# Side-chain changes in a minibinder for a universal stress protein

The target was a universal stress protein from Burkholderiales.

Target sequence: MKILLAVDDSPFSKHMLAYLAAHAEWFNPANDYTVLHCITPLPNGLAPLLDAAQTRAREEAEAQAVFAPLRVFLERHQIKPSFVHEVGHPASAITGLAQRGGFDLVMVGSRGHGALGSLVLGSTATKVLALSKVPVLIIRHDERHASARV

Starting binder sequence: GIRIVELRGFRITHDEDTDKYNVIVDAELPPDPPDEVREAIRQLREIERKSKHKKIVAFAIFLLERQLQQ

The two are predicted to dock like this:
């Protein structure tokens, strides 16, 4: 399978990747993995403060800061993905790459509230479900349990 | 999207406009009641036979089958 793993620096992205590693019978090294991080553009008020080279350097630095620990974790589990970053709105970047890249599956980590009977998702996960033409797997993690353990 | 399966920690939806299945998993919730899980697996096997998105449905079946082994 060709699998798009949407990540940021949040604990939900790390929990999603831990979930993937715990299900190695399905998520094995034979799949084609791409890790995507979406960088939000600078606000219009801040954009004139940087030239193009400075902007690219900041984007690269953010991407590498997000990717570095994930690369170590994934390589420990025999998964060697392509790492890609894009600038723009996360849900649009995720769904756009999933479609034009011919992906079979999009995976997103999300916050959630336990068994309340309603679907509670983070904003990116909600928008990806609405916009994606590719099947979506969302791994929810209960914020109450995550925040209670340091 | 139309809810096809709705268990405590596991939900599958179908979006008729795009003909896709989506899976939402609560990774830390305890297993659902075995009879409900078995019924969900039966429904999903029929959908797997008919769906273009066999891999996502097969993955959903795999997760539910692991719950029954606990």

All structures and binding outcomes here were predicted by computation, not measured.

## The third strand, its neighboring loop and the second helix

For the E28Y and L63Y mutant, binding was expected to be weaker than the starting design's. Binder Tyr28 spread over the target around His113 and His141, but on the second helix, Tyr63 only grazed target Tyr19, where Leu63 had rested against both Tyr19 and His23. That lost fit may have outweighed the wider loop contact. The start remained the working design.

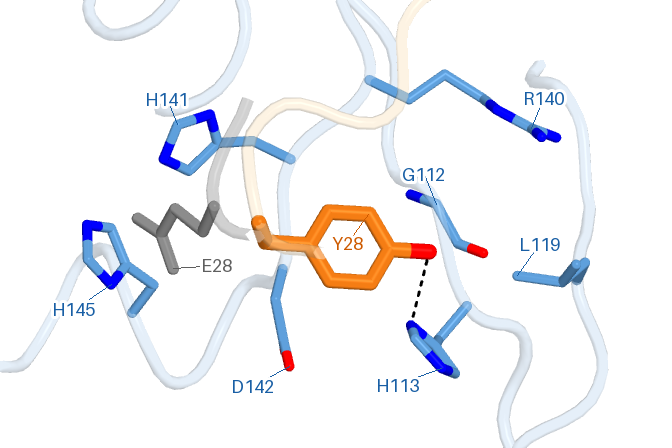
E28Y, with the old side chain in gray, the new one in orange and target residues, including His113, Arg140 and His141, in blue. Dashes in these pictures mark polar contacts in a single prediction; the text follows the consensus of the predictions, so the two can differ.

V23Y, E28N and H53V together seemed highly unfavorable to predicted binding. Like Val23, binder Tyr23 made backbone hydrogen bonds to target Val136 and Ile138, and Asn28 kept the bond to target His141. However, Val53 nearly lost touch with target Pro135, and binder Lys20 stopped packing against that stretch too. Loosening there, or a ring too bulky for position 23, could explain the drop.

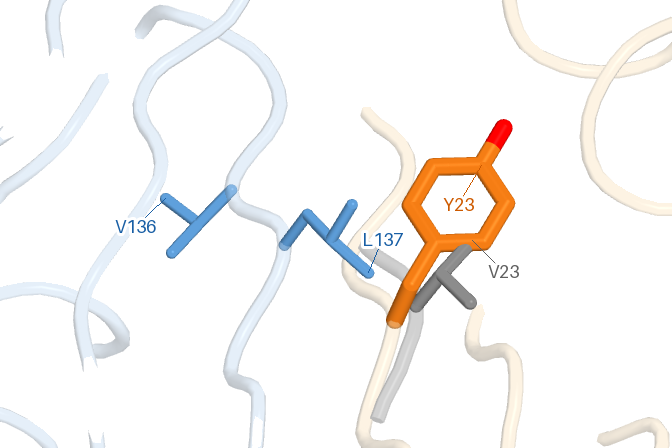
V23Y beside target Val136 and Leu137.

Predicted affinity improved after K55Q and F62W, and both changes entered the working design. Binder Gln55 lay against target Met1, just as lysine had. Trp62 kept phenylalanine's contacts with target Glu25 and Trp26 and also reached His23. The broader aromatic face was a plausible source of the gain, although the two changes were not tested separately.

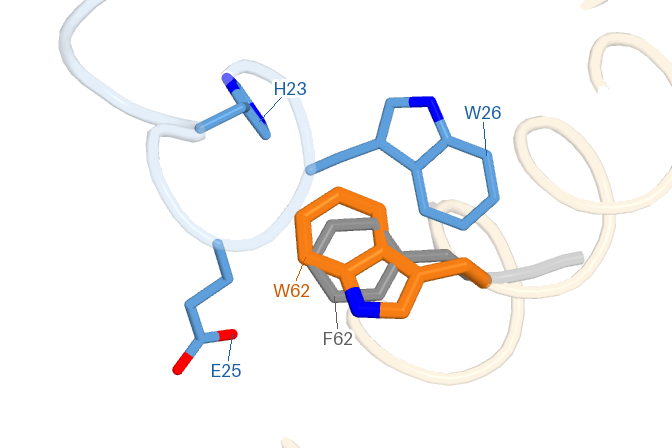
F62W with target His23, Glu25 and Trp26.

The R8M and Q55Y mutant's computed affinity was about the same as the working design's, so neither change was kept. Binder Met8 only brushed target Leu116, from a loop position that had made no steady contact. Tyr55 retained target Met1, added Trp26 and Leu105, and hydrogen-bonded to Trp26. The extra contacts brought no clear advantage.

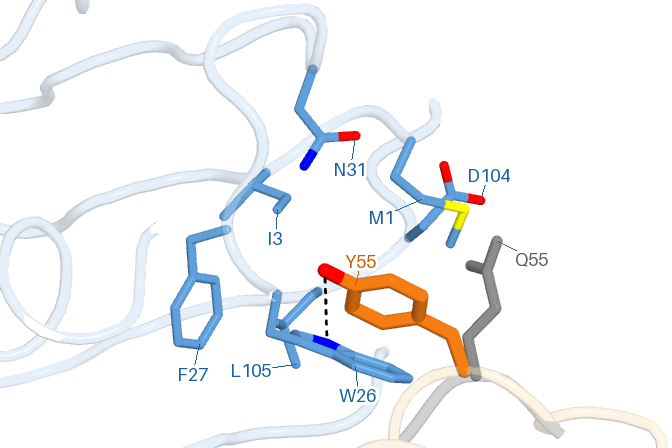
Q55Y among target Met1, Trp26 and Leu105.

When the binder took on D26W and Q55L, its modelled engagement with the target was severely impaired. Binder Asp26, on the third strand, had formed a salt bridge with target Arg140. Tryptophan covered more of the surrounding surface but offered no negative charge, while Leu55 added target Trp26 to the existing Met1 contact. The lost charge pair was the likelier cause.

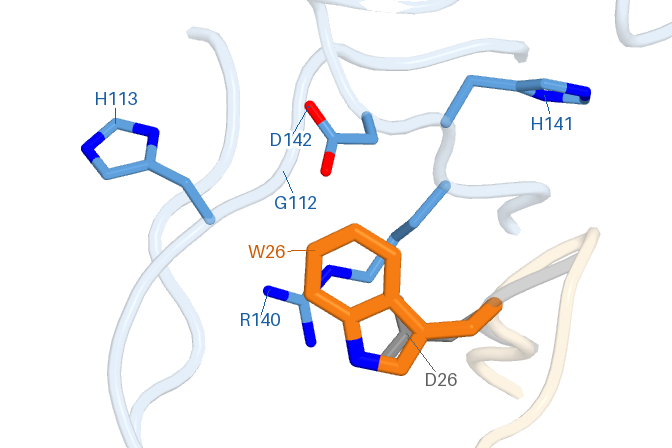
D26W near target His113, Arg140 and Asp142.

Introducing V25Q and E28Y impaired predicted binding. Binder Gln25 kept valine's backbone bonds and its contact with target Tyr19, adding Ile139, while Tyr28 leaned on target His141 as glutamate had. The contacts offered no clear explanation, though a polar amide may be costly beside those largely nonpolar side chains.

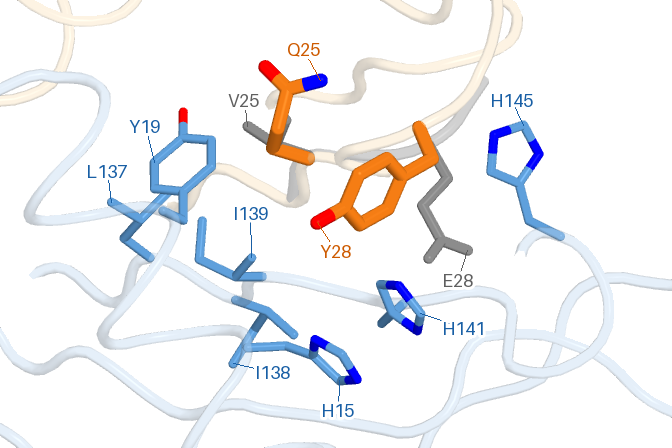
V25Q and E28Y with target Tyr19, Ile139 and His141.

## Along the paired strand

With K20R and R66K, binding was expected to be weaker than the working design's. Binder Arg20 preserved lysine's contacts from target Ser132 to Pro135 and added a hydrogen bond to the Leu129 backbone. On the helix, Lys66 lost arginine's salt bridge to target Glu25 and only skimmed Ala22 and His23. Both changes conserved charge, but lysine lacks arginine's reach and broad hydrogen-bonding tip, which may have mattered at position 66.

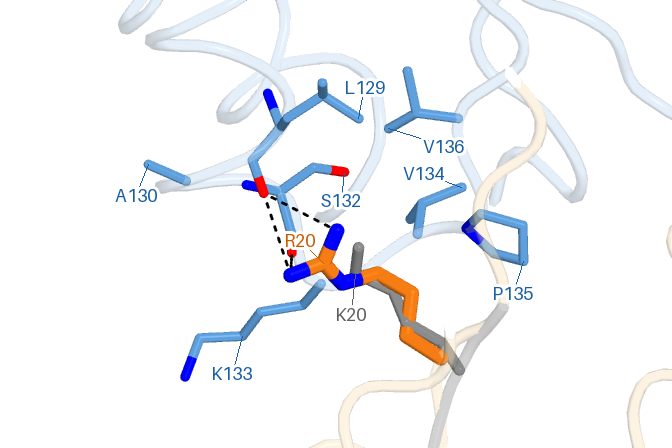
K20R beside target Leu129, Ser132 and Pro135.

R11K and K20I seemed inconsequential for predicted binding and were not kept. Binder Ile20 still lay along target Lys133 to Pro135, but its side chain could not make lysine's hydrogen bond to the Ser132 backbone. Lys11 gave up arginine's contact with target Leu119 and sat near the similarly charged Arg140. The interface apparently tolerated these losses.

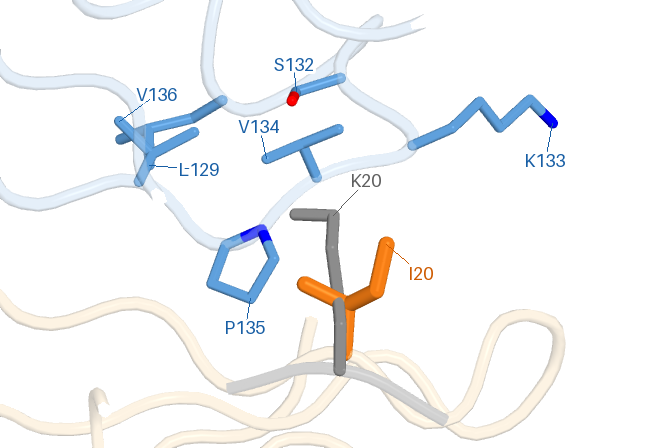
K20I alongside target Lys133, Val134 and Pro135.

Computed affinity rose after Y21L and V25F, and both joined the working design. Binder Tyr21 had only grazed target Pro135 and Val136, whereas Leu21 formed a backbone hydrogen bond with Val136, extending the pairing between the two proteins' strands. Phe25 kept valine's backbone bonds and its contact with target Tyr19, and also reached Leu137 and Ile139. Better strand alignment, more nonpolar packing or both could have helped.

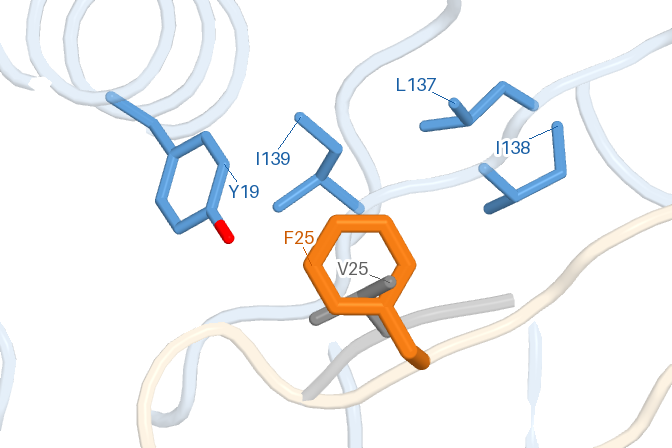
V25F with target Tyr19, Leu137 and Ile139.

The R11M and D26I mutant's predicted affinity was far lower than the working design's. Binder Met11 touched target Leu119 as arginine had. Ile26 rested against target Arg140 and Asp142 but could not replace aspartate's salt bridge, and nearby binder Ile24 and Phe25 both lost some packing. Suspicion again fell on the missing charge.

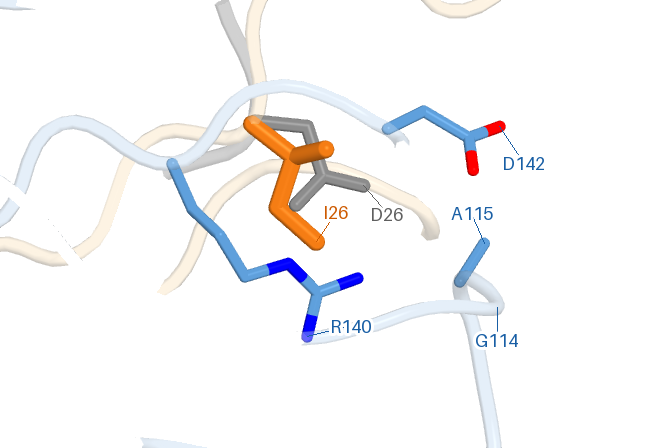
D26I next to target Arg140 and Asp142.

With F25Y and E28F, the binder's modelled engagement was greatly impaired. Binder Tyr25 held the backbone bonds and stayed against target Tyr19, but lost phenylalanine's contacts with Leu137 and Ile139, perhaps because its hydroxyl suited that greasy patch poorly. Phe28 traded glutamate's hydrogen bond to target His145 for packing against His141 and Arg149, so either change could have been responsible.

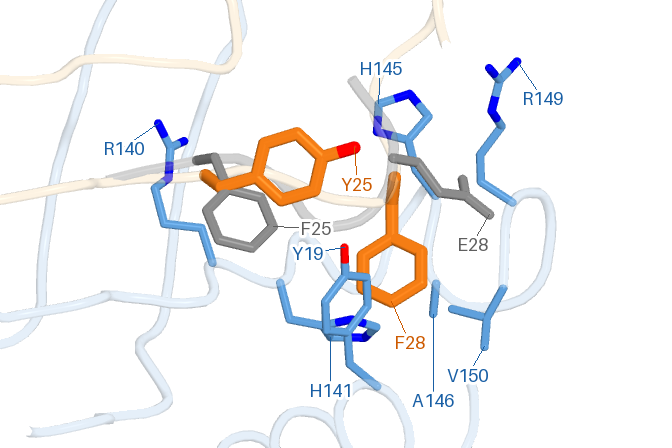
F25Y and E28F with target Tyr19, His141, His145 and Arg149.

Introduced together, I12V, F25V and Q55K improved predicted binding. All three were carried forward, returning positions 25 and 55 to their starting residues. Binder position 12 made no steady target contact before or after, and Lys55 met target Met1 as glutamine had. Val25 kept the backbone bonds while giving up the ring's packing. These contacts did not explain the gain, but the interface evidently did not need a ring at position 25.

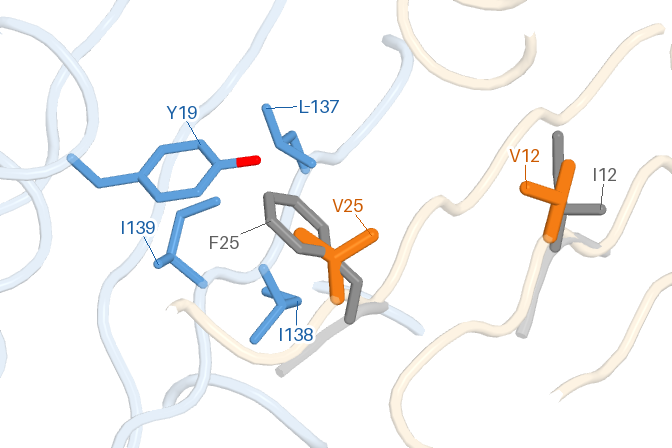
F25V and I12V, shown with target Tyr19, Leu137 and Ile139.

## Across the binder's sheet and the rim of the interface

For the E6Q and A58E mutant, expected binding was on par with the working design's, which stayed as it was. Binder Gln6, on the first strand, made only glancing contact with target Gly117, much as glutamate had. Glu58 lay against target Trp26 like the alanine before it, suggesting that this helix position had room for a longer, charged side chain.

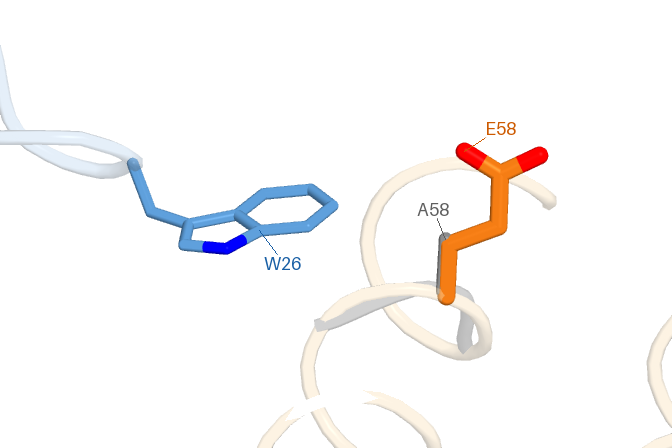
A58E beside target Trp26.

I24F and D26Y appeared strongly unfavorable to modelled binding. Binder Phe24 kept isoleucine's contacts with target Leu121, Leu129 and Ile138, but not Arg140. Tyr26 hydrogen-bonded to that arginine in place of aspartate's salt bridge. A neutral hydrogen bond was probably a poor substitute for the charge pair, though the bulk of Phe24 may also have contributed.

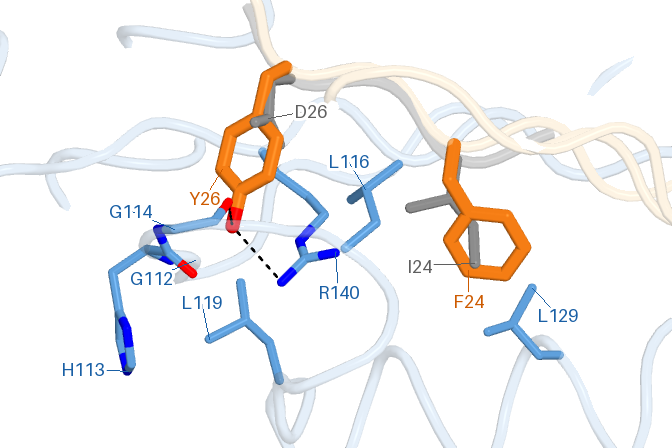
I24F and D26Y near target Leu129 and Arg140.

Predicted affinity fell after E6I, F10W and N22Y. Binder Asn22 had hydrogen-bonded to the backbone of target Leu129. Tyrosine packed against Leu129 and Val136 without that bond, and binder Ile24 lost its own contact with Leu129. Ile6 made no steady contact, and Trp10, like phenylalanine, only brushed target Leu116. The disturbance around Leu129 was therefore a plausible cause.

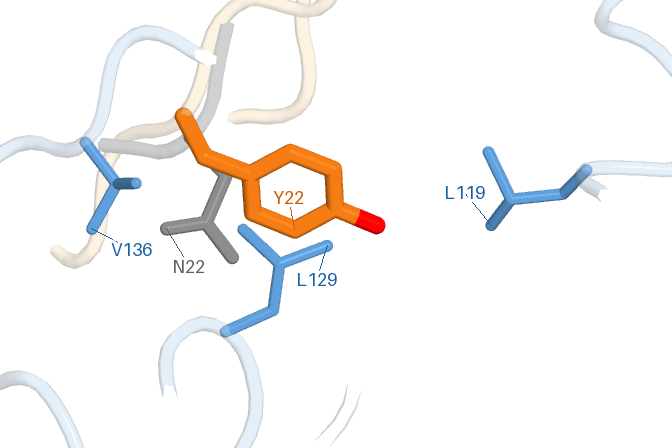
N22Y with target Leu119, Leu129 and Val136.

The G9W and F10W mutant's computed affinity was far below the working design's. Binder Trp9 settled against target Gly114 and Ala115, where glycine had made only faint contact, while Trp10 lost phenylalanine's light touch on target Leu116. Those shifts hardly accounted for so large a drop. Glycine permits backbone angles that other residues resist, so replacing it may have strained the binder's loop.

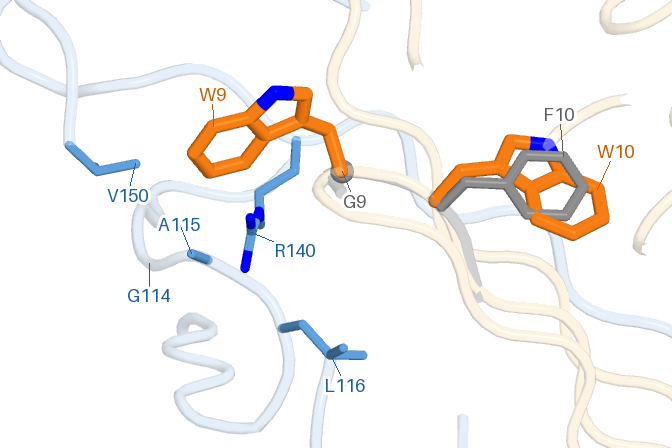
G9W and F10W near target Gly114, Ala115 and Leu116.

## The interface as a whole

The best design overall was the working design produced by I12V, F25V and Q55K. It differed from the start by I12V, Y21L and F62W, and its predicted binding was far better.

Final binder sequence: GIRIVELRGFRVTHDEDTDKLNVIVDAELPPDPPDEVREAIRQLREIERKSKHKKIVAFAIWLLERQLQQ

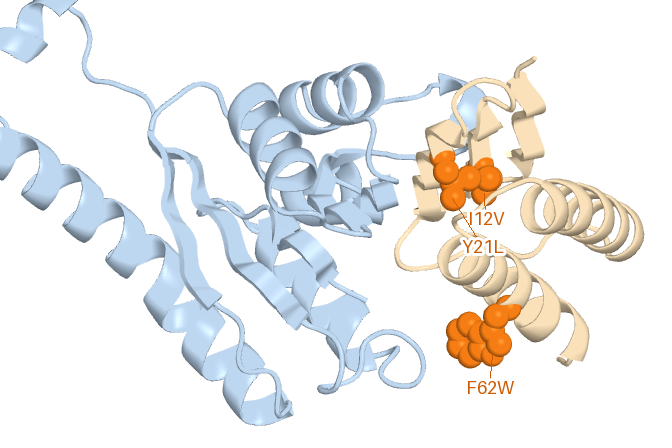
The final complex, with the target in pale blue, the binder in pale orange and side chains that differ from the start as orange spheres.

The predictions favored a binder whose third strand paired with the target's backbone, through hydrogen bonds from binder positions 21, 23, 25 and 27 to target Val136, Ile138 and Arg140. Aliphatic side chains suited this stretch: Leu21 against target Pro135, Val23 against Leu137, and Ile24 among Leu121, Leu129 and Ile138. Both valine and phenylalanine at position 25 appeared in improved mutants, while the more polar glutamine and tyrosine appeared in poorer ones.

Small polar residues complemented that packing, with binder Asn22 bonding to the backbone of target Leu129 and binder Asp26 pairing with target Arg140. Every mutant that replaced Asp26 was predicted to bind far worse, although each carried another change too.

On the second helix, the predictions favored nonpolar and aromatic cover: binder Ile56 against target Leu105 and Pro135, Phe59 among target Tyr19, Trp26, Phe27 and Leu137, and Trp62 over target His23 and Trp26. Binder positions 20, 55 and 58 seemed more forgiving.

Above all, the predictions argued against trading the binder's Asp26 salt bridge for extra bulk. More tentatively, since the changes came in groups, they disfavored large rings at binder positions 22 to 24 and the replacement of Gly9, Glu28, Leu63 or Arg66.